# Shaping a nanobody against a HigA antidote protein

The surface this nanobody covers is mostly helical, a patch of aromatic and aliphatic side chains bordered by glutamates and a short loop. It belongs to a HigA-family addiction module antidote protein from Gammaproteobacteria.

Target sequence: MTINLNELHTIDFNDVADLDAPLIPHIHAGKYLEEEFLIPLGITKYRLAKDTGIPASRIGEIVAGKRAITTDTALRLAKYLGTTAYFWTNLQASYDLEMTTYNIQDELNRIHPCMAYV

Starting nanobody: QVQLVESGGGSVQAGGSLRLSCAASGNIFLLLIMGWFRQGPGKEREGVASIKTEDGSTYYTDSVKGRFTISQDNAKNTIYLQMNSLKPEDTAMYFCAGGMRPFRDPLSPSTYTYWGRGTQVTVSS

Backbone model:
């Protein structure tokens, strides 16, 4: 399939979503945790809290996107879910970088690289 | 973000062997599952084999069990598909795929986000 760039606005990207790879960094790690681990594995937030020792209110805030995954939480999730802790911390960091870049774009634009001075 | 590059395709007579390679680069921490898919002329893309990158669990479609082996080399960020006892019906374009959905159907294309361009495998009788 050949896609003319001038015709991209007429294509429903939800139907051909291979071009949606950038959306993964936009998703909070907690939403990803719920959708791709808890739901498919049939693990309730209550069971997750009980088995990991993470307070249930904290899990609720994490999956709602209102609370970051800390190192302590990442270690507990990694052990319980069979990932590395590095997976969770990198996912959180990628989200934080993107959101912070968006929020401070004007301030960043005023910073000049030190190697740009002649 | 993630680039997948296949190699190792080619032509071989029935009964022969080929080894496909797929090298991953970019944000490879996102690749919790990787796999091989194939598409023959006039056919839909089908899952062949997949591997969960964290624990090494493997999955195969029935028509390749005992003949094909998927493996990984984490030091090189590469997966392989060893294809033995090849048959003419194995002729297809083979695609490497990767994704973040290790608990969805490992042989479904919808489980995967990142795709290579494919490498042709042709098995003559």
């Amino acid at each position: 399939m050949t896609i003319n760039l001038n015709e991209l606005h007429t294509i429903d990207f939800n139907d051909v979503a291979d071009l949606d790879a950038p959306l993964i960094p936009h998703i909070h790690a907690g939403k990803y945790l719920e959708e791709e681990f808890l739901i498919p594995l049939g693990i309730t937030k209550y069971r997750l809290a009980k088995d990991t020792g993470i307070p249930a209110s904290r899990i609720g805030e994490i999956v709602a996107g209102k609370r970051a995954i800390t190192t302590d939480t990442a270690l507990r999730l990694a052990k319980y879910l069979g990932t590395t802790a590095y997976f969770w911390t990198n996912l959180q960091a990628s989200y934080d970088l993107e959101m912070t870049t968006y929020n401070i774009q004007d301030e960043l634009n005023r910073i000049h690289p030190c190697m740009a001075y002649v | 973000q993630v680039q997948l590059v296949e190699s190792g395709g080619g032509s071989v007579q029935a009964g022969g062997s080929l080894r496909l390679s797929c090298a991953a680069s970019g944000n490879i921490f996102l690749l919790l599952i990787m796999g091989w898919f194939r598409q023959g002329p006039g056919k839909e893309r089908e899952g062949v084999a997949s591997i969960k990158t964290e624990d090494g669990s493997t999955y195969y479609t029935d028509s390749v069990k005992g003949r094909f082996t998927i493996s990984q080399d984490n030091a090189k960020n590469t997966i392989y598909l060893q294809m033995n006892s090849l048959k003419p019906e194995d002729t297809a374009m083979y695609f490497c795929a990767g994704g973040m959905r290790p608990f969805r159907d490992p042989l479904s294309p919808s489980t995967y986000t990142y795709w290579g361009r494919g490498t042709q495998v042709t098995v003559s009788s």

Residues are numbered sequentially along each chain, not by an antibody scheme. Substituted residues are always the binder's, and the partners they touch are the target's. Every structure and every verdict on binding here is computed, not measured. Each trial modifies the running best, initially the starting nanobody.

## Trial 1

Problem: T113, in CDR3, has no steady contact with the target. What's the likely effect of T113->L?

Solution: Likely no real change. The pose shifts, L113 grazes target P22 and binder Y114 settles against that proline, but these contacts seem too peripheral to matter. The substitution is not kept.

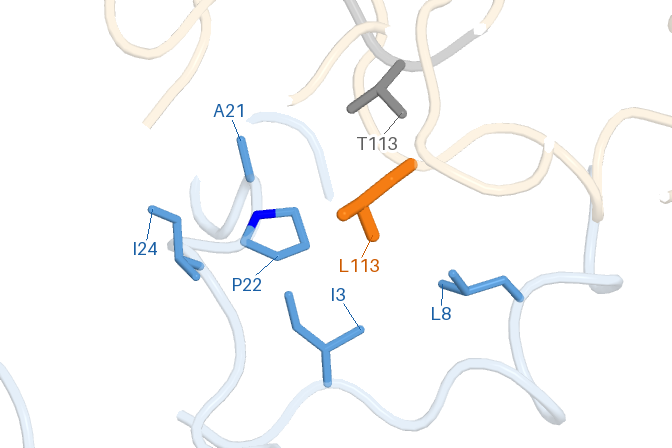
T113->L, with the old side chain gray, the new one orange and target residues, including A21, P22 and I24, blue. Each close-up shows one of several predicted models, with close polar atoms joined by dashes; only those that persist from model to model count as bonds in the text.

## Trial 2

Problem: L32 in CDR1 rests on target F37 and F87, and F103 in CDR3 on F37, P40 and L41. E54 in CDR2 skims the G82–T84 loop, while T113 is free. Would L32->F/E54->L/F103->M/T113->N make binding worse or better?

Solution: Worse, by prediction, with no reliable pose. Positions 32 and 103 stay hydrophobic, so shape may matter too, though no single substitution can be blamed.

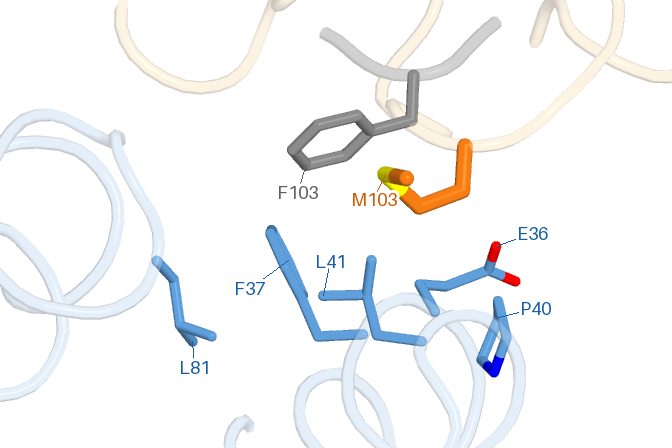
F103->M beside target F37, P40 and L41.

## Trial 3

Problem: F29 lies against target N90, L32 and F103 share F37, and E54 skims the loop. Is binding lost with F29->I/L32->N/E54->Q/F103->H?

Solution: Yes, predicted binding declines sharply, and the binder cannot be placed with confidence. Asparagine and histidine plausibly make poor covers for a nonpolar patch, since burying polar groups costs them their hydrogen bonds to water.

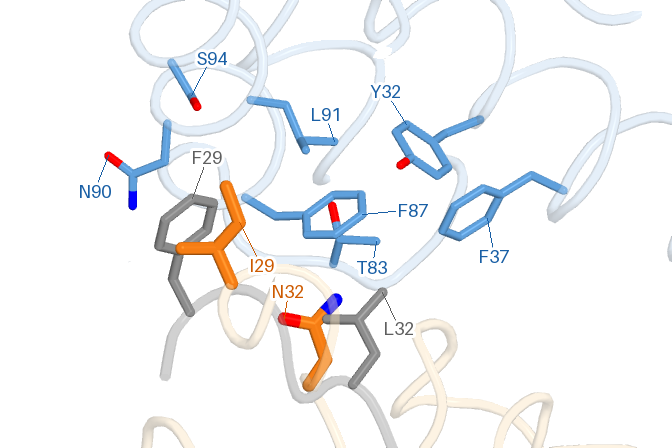
F29->I/L32->N with target F37, F87 and N90.

## Trial 4

Problem: R101 forms a salt bridge with target E36, P102 brushes Y32 and F37, and L32 and F103 cover the hydrophobic patch. With L32->F/R101->A/P102->L/F103->D, would the binder hold on more firmly?

Solution: No, far less firmly in the prediction, which settles on no pose. Removing a positive charge beside E36 and bringing a carboxylate to nonpolar surface could both contribute.

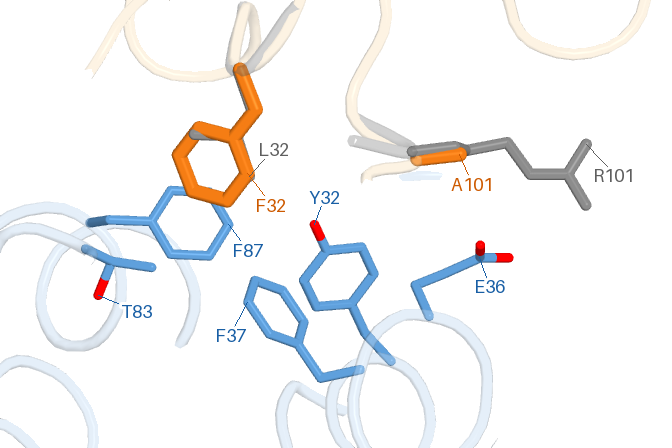
L32->F/R101->A, laid onto the earlier pose, with target E36, F37 and F87.

## Trial 5

Problem: M100 leans on target Y32 and hydrogen-bonds to it through its own backbone. Is M100->V harmful or helpful?

Solution: Harmful, the prediction suggests. In a shifted pose, V100 keeps both interactions and adds target I24, while binder E54 meets T84. These contacts do not explain the loss.

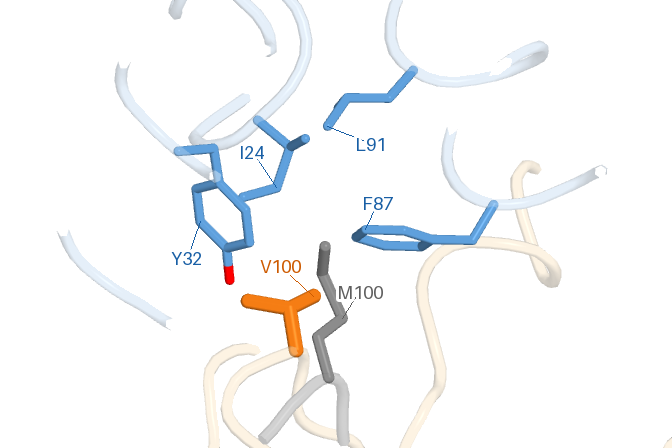
M100->V among target I24, Y32, F87 and L91.

## Trial 6

Problem: R104 makes a salt bridge with target E36 and a hydrogen bond to the backbone of E35. What's the likely effect of R104->K?

Solution: Likely a loss in binding. K104 finds no steady partner, and as the pose shifts binder R101 loses its packing against E36, although binder L30, L32 and E54 gain contacts. Lysine keeps the charge, so this design may depend on arginine's broader hydrogen-bonding group.

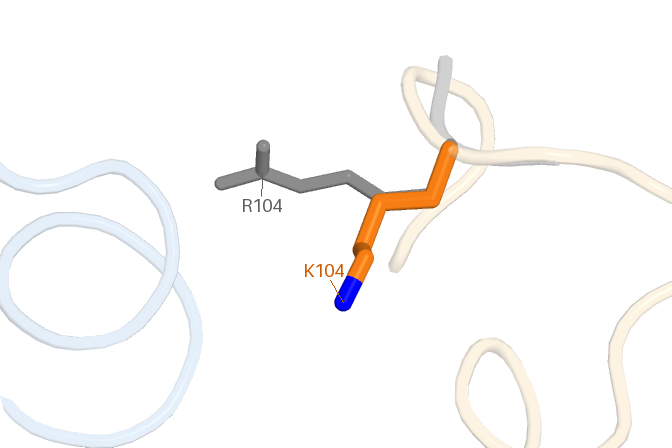
R104->K, with the old binder laid onto the new pose and no target residue close enough to draw.

## Trial 7

Problem: F103 sits against target F37, P40 and L41. Would F103->Y, which adds a hydroxyl, make binding worse or better?

Solution: Worse, as modelled. Y103 keeps F37 and L41 but trades P40 for L81, hydrogen-bonding to its backbone, and binder L32 leaves F37. In this shifted pose, the new bond may not repay the lost packing.

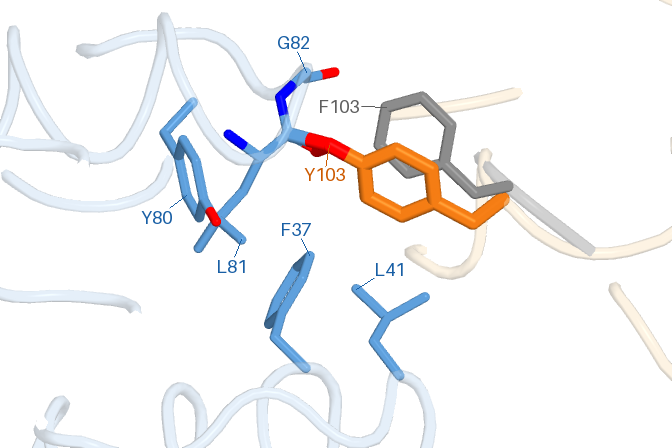
F103->Y, with the old binder laid onto the new pose, near target F37, L41 and L81.

## Trial 8

Problem: P102 makes only glancing contact with target Y32 and F37. Is binding lost with P102->F?

Solution: No, predicted binding is gained. F102 lies against target G82 and T83, where glycine's lack of a side chain probably lets a flat ring approach the backbone. The pose shifts: binder F29 reaches S94, L30 meets Y32 and E54 bonds to the backbone of T84, while L32 gives up packing against F37, and R101 against E36. Releasing proline's backbone constraint may also help. This variant becomes the running best.

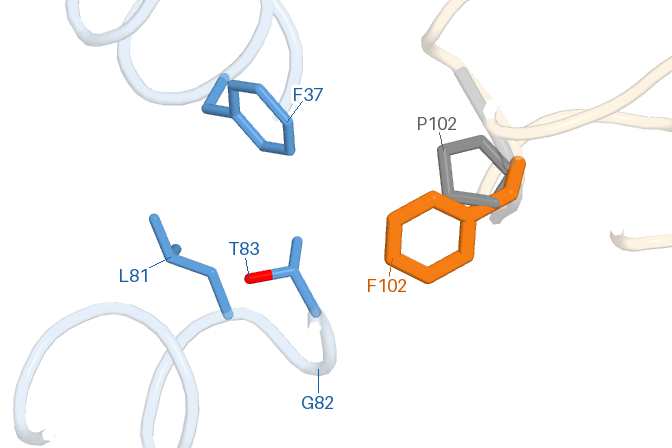
P102->F, with the old binder laid onto the new pose, near target F37, L81, G82 and T83.

## Trial 9

Problem: N27 grazes target S94 and E98, F29 now covers N90, L91 and S94, L32 touches F87, and R101 pairs with E36. With N27->W/F29->L/L32->Y/R101->V, would the binder grip more firmly?

Solution: No, a far weaker grip is predicted, with no trustworthy pose. Crowding in CDR1 and the loss of the salt bridge are both possible causes.

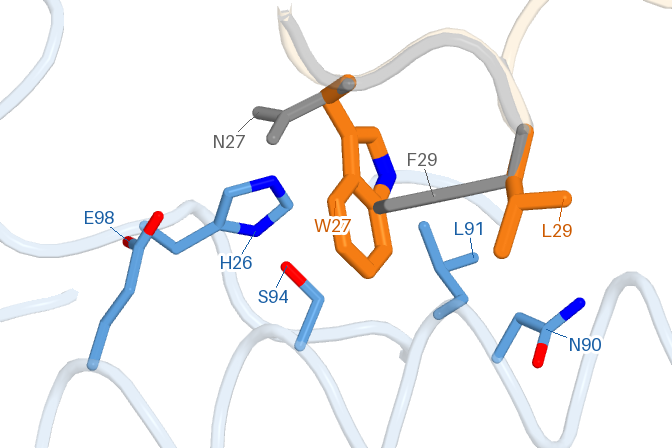
N27->W/F29->L, laid onto the earlier pose, with target N90, L91, S94 and E98.

## Trial 10

Problem: L30 rests against target Y32. Is L30->H harmful or helpful?

Solution: Very harmful to predicted binding. This substitution alone leaves the binder's placement uncertain. The tyrosine and its nonpolar neighbours probably suit a branched aliphatic side chain better than a flat, polar imidazole.

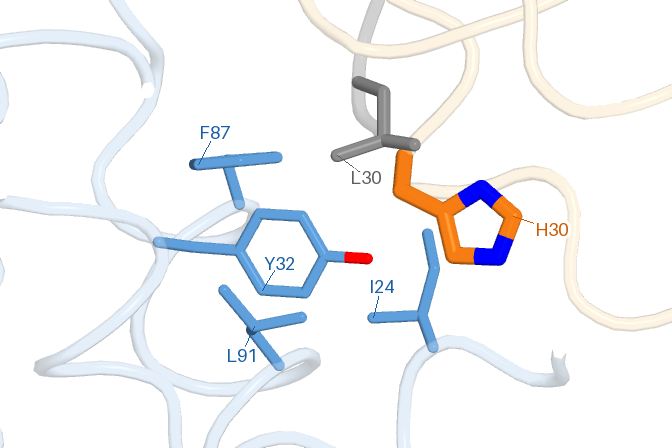
L30->H among target I24, Y32, F87 and L91.

## Trial 11

Problem: S108, in CDR3, has no lasting partner on the target. What's the likely effect of S108->D?

Solution: Likely little change. D108 has no partner either, so its charge presumably stays in water. Binder R101 gains a hydrogen bond to the backbone of E35 without evident benefit, and serine stays.

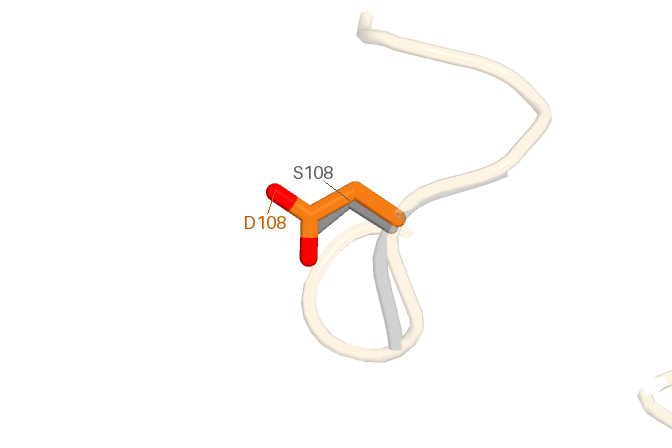
S108->D, with no target residue near enough to draw.

## Trial 12

Problem: L32 touches target F87, F102 covers G82 and T83, and F103 meets F37, P40 and L41. R104 now lies against P40 and bonds to its backbone. Would L32->H/F102->L/F103->Y/R104->Y make binding worse or better?

Solution: Much worse, by computation, and no dependable pose emerges. A polar group beside F87 and the missing ring at 102 are suspects, but their effects cannot be separated from the rest.

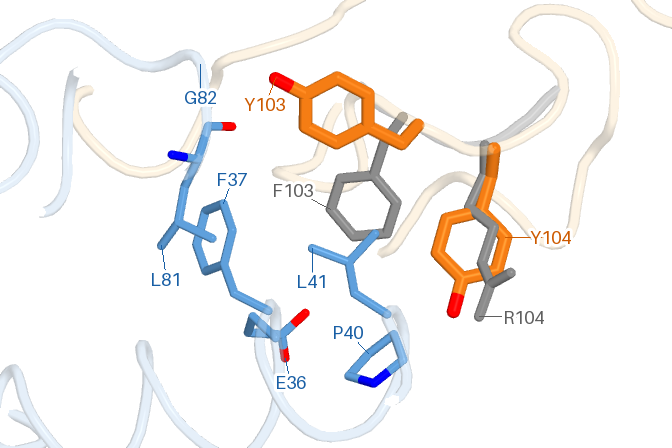
F103->Y/R104->Y, laid onto the earlier pose, with target F37, P40 and L41.

## Trial 13

Problem: L30 and L32 contact target Y32 and F87 respectively, while F103 and R104 meet around P40. Is binding lost with L30->A/L32->Q/F103->H/R104->A?

Solution: Yes, expected binding falls steeply, leaving no clear pose. Each new side chain is smaller or more polar, so together they probably strip away much of the hydrophobic contact.

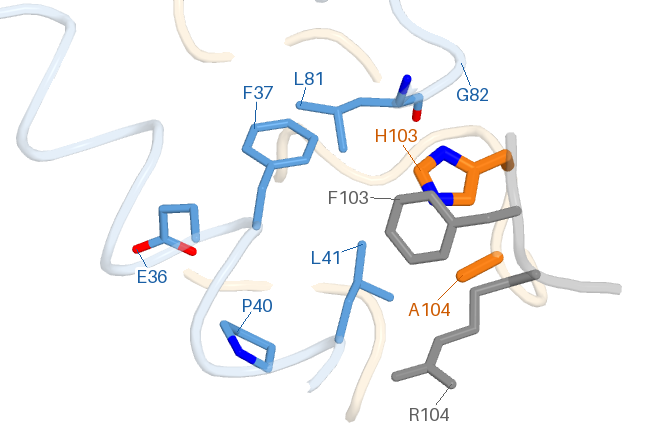
F103->H/R104->A near target E36, F37, P40 and L41.

## Trial 14

Problem: E54 hydrogen-bonds to target T84, S57 is free, M100 contacts Y32, E36 and F87, and F102 covers G82 and T83. With E54->I/S57->T/M100->F/F102->L, would the binder hold on more firmly?

Solution: No, less firmly, as predicted. I54 touches T83 and T84 without hydrogen bonds, T57 stays free, F100 keeps methionine's partners and L102 only skims the loop. The pose shifts, and binder F29, L30 and F103 lose contacts while L32, R101 and R104 gain some. A looser fit along the target loop is a reasonable explanation.

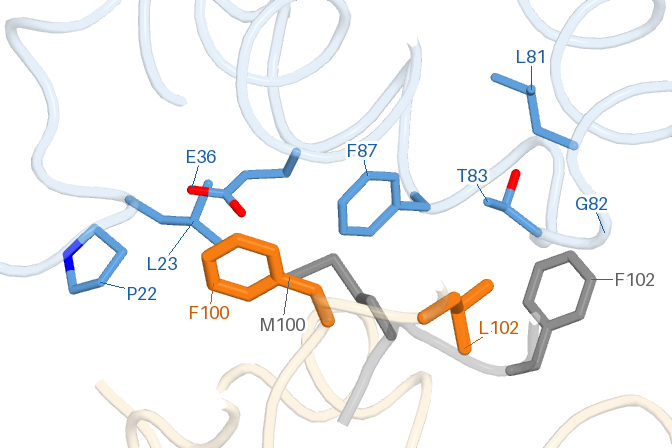
M100->F/F102->L with target E36, G82, T83 and F87.

## Trial 15

Problem: F103 covers target F37, P40 and L41, R104 bonds to the backbone of P40, and T113 and Y114 lack steady partners. Is F103->Y/R104->K/T113->L/Y114->W harmful or helpful?

Solution: Helpful, the prediction suggests, and this becomes the running best. Y103 keeps the ring's contacts and adds a hydrogen bond to the backbone of E36, while binder R101 bonds to that of E35. K104 grazes P40, L113 brushes L5, N6, H9 and E36, and W114 stays free.

Tried singly on the starting nanobody, F103->Y and R104->K each lower predicted binding. The pose that comes with F102 may suit them better, but none of the four substitutions can take the credit alone.

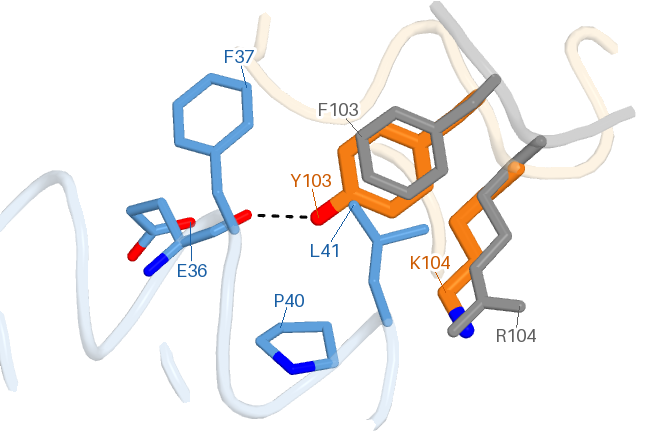
F103->Y/R104->K beside target E36, F37, P40 and L41.

## Trial 16

Problem: R101 has its salt bridge to target E36, bonds to the backbone of E35 and lies along P40. What's the likely effect of R101->G?

Solution: Likely a large loss in binding. G101 keeps none of these contacts. Arginine's charge and reach appear to anchor this acidic edge, and glycine may also loosen CDR3.

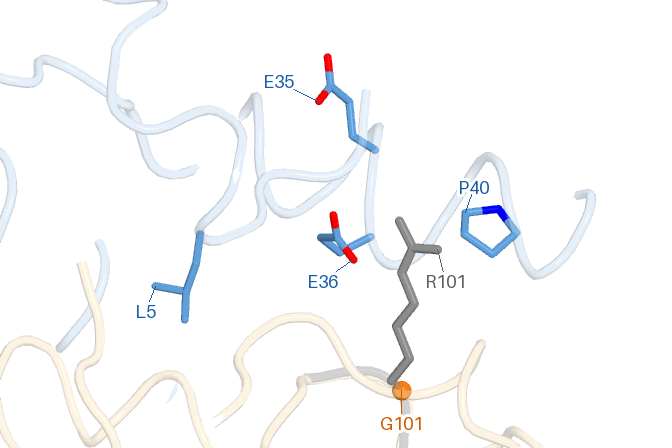
R101->G with target L5, E35, E36 and P40.

## Trial 17

Problem: L32 sits against target F87. Would L32->Q make binding worse or better?

Solution: Worse, as modelled. Q32 still touches F87 and binder K104 settles against P40, but binder E54 loses its hydrogen bonds to T84. An amide is probably a poorer partner for the ring, and the cost seems to spread to CDR2.

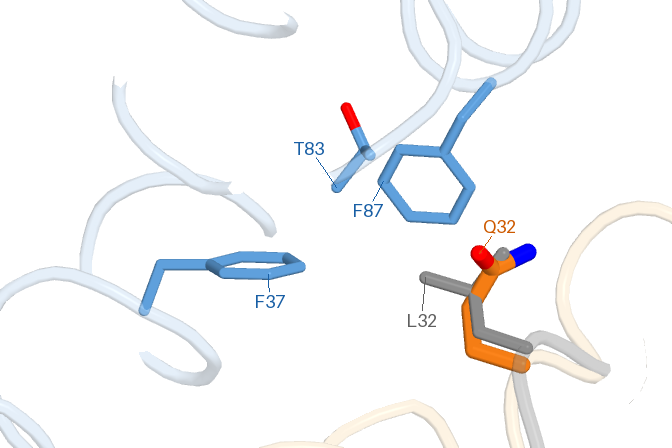
L32->Q near target F37, T83 and F87.

## Trial 18

Problem: L30 touches target Y32, E54 bonds to T84, Y112 is free, and L113 brushes L5, N6, H9 and E36. Is binding lost with L30->G/E54->H/Y112->F/L113->V?

Solution: Yes, predicted binding drops heavily, with no convincing pose. Removing the side chain at 30 is a plausible cause, given trial 10, though replacing E54 may add to it.

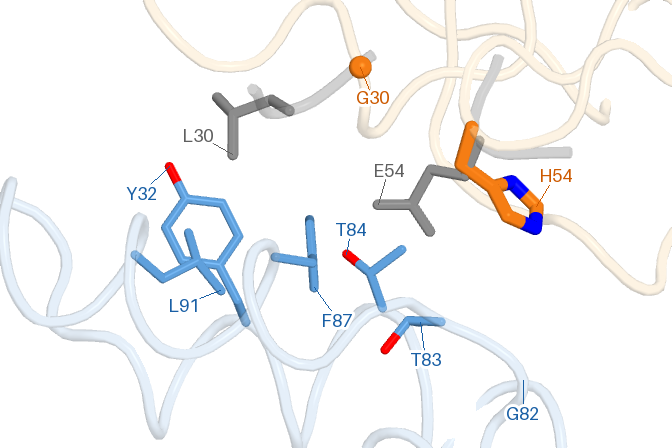
L30->G/E54->H, laid onto the earlier pose, with target Y32, T83, T84 and F87.

## What the target asks of a binder

The best design overall comes from trial 15 and carries P102->F/F103->Y/R104->K/T113->L/Y114->W. It is predicted to bind far better than the start, with a confidently modelled interface.

Final sequence: QVQLVESGGGSVQAGGSLRLSCAASGNIFLLLIMGWFRQGPGKEREGVASIKTEDGSTYYTDSVKGRFTISQDNAKNTIYLQMNSLKPEDTAMYFCAGGMRFYKDPLSPSTYLWWGRGTQVTVSS

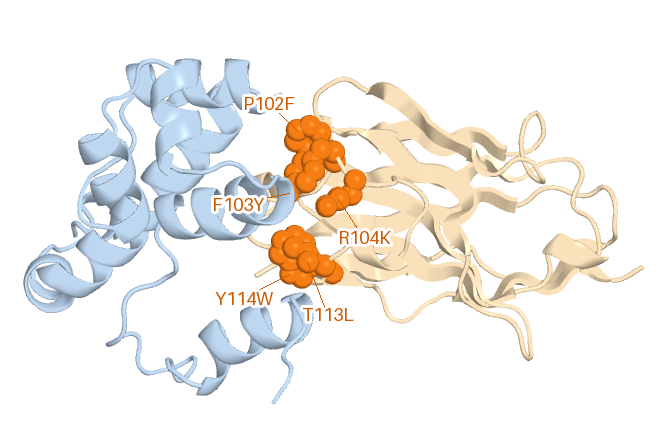
The final complex, with the target pale blue, the binder pale orange and side chains that differ from the start as orange spheres.

The predictions favor a hydrophobic core: leucines at binder positions 30 and 32 against target Y32 and F87, and methionine at 100 touching both. Binder F29 extends this over N90, L91 and S94, though it is never tested alone. In CDR3 they favor phenylalanine at 102 against target G82 and T83, the only single substitution to bring a gain, and an aromatic ring at 103 over F37, P40 and L41. Whether tyrosine suits 103 appears to depend on its neighbours and the pose.

At the rim, they favor arginine at 101 facing target E35 and E36, and probably a hydrogen-bonding partner for T84, such as binder E54. Positions 108 and 113 tolerate the single substitutions tried, while the need for arginine at 104 seems to vary with the pose.

They disfavor polar side chains at 30 and 32, valine at 100 and removal of the side chain at 101. Most trials that replace several interface residues at once also fare badly, so the safer course is to preserve the core and build out from a position that touches the target only lightly.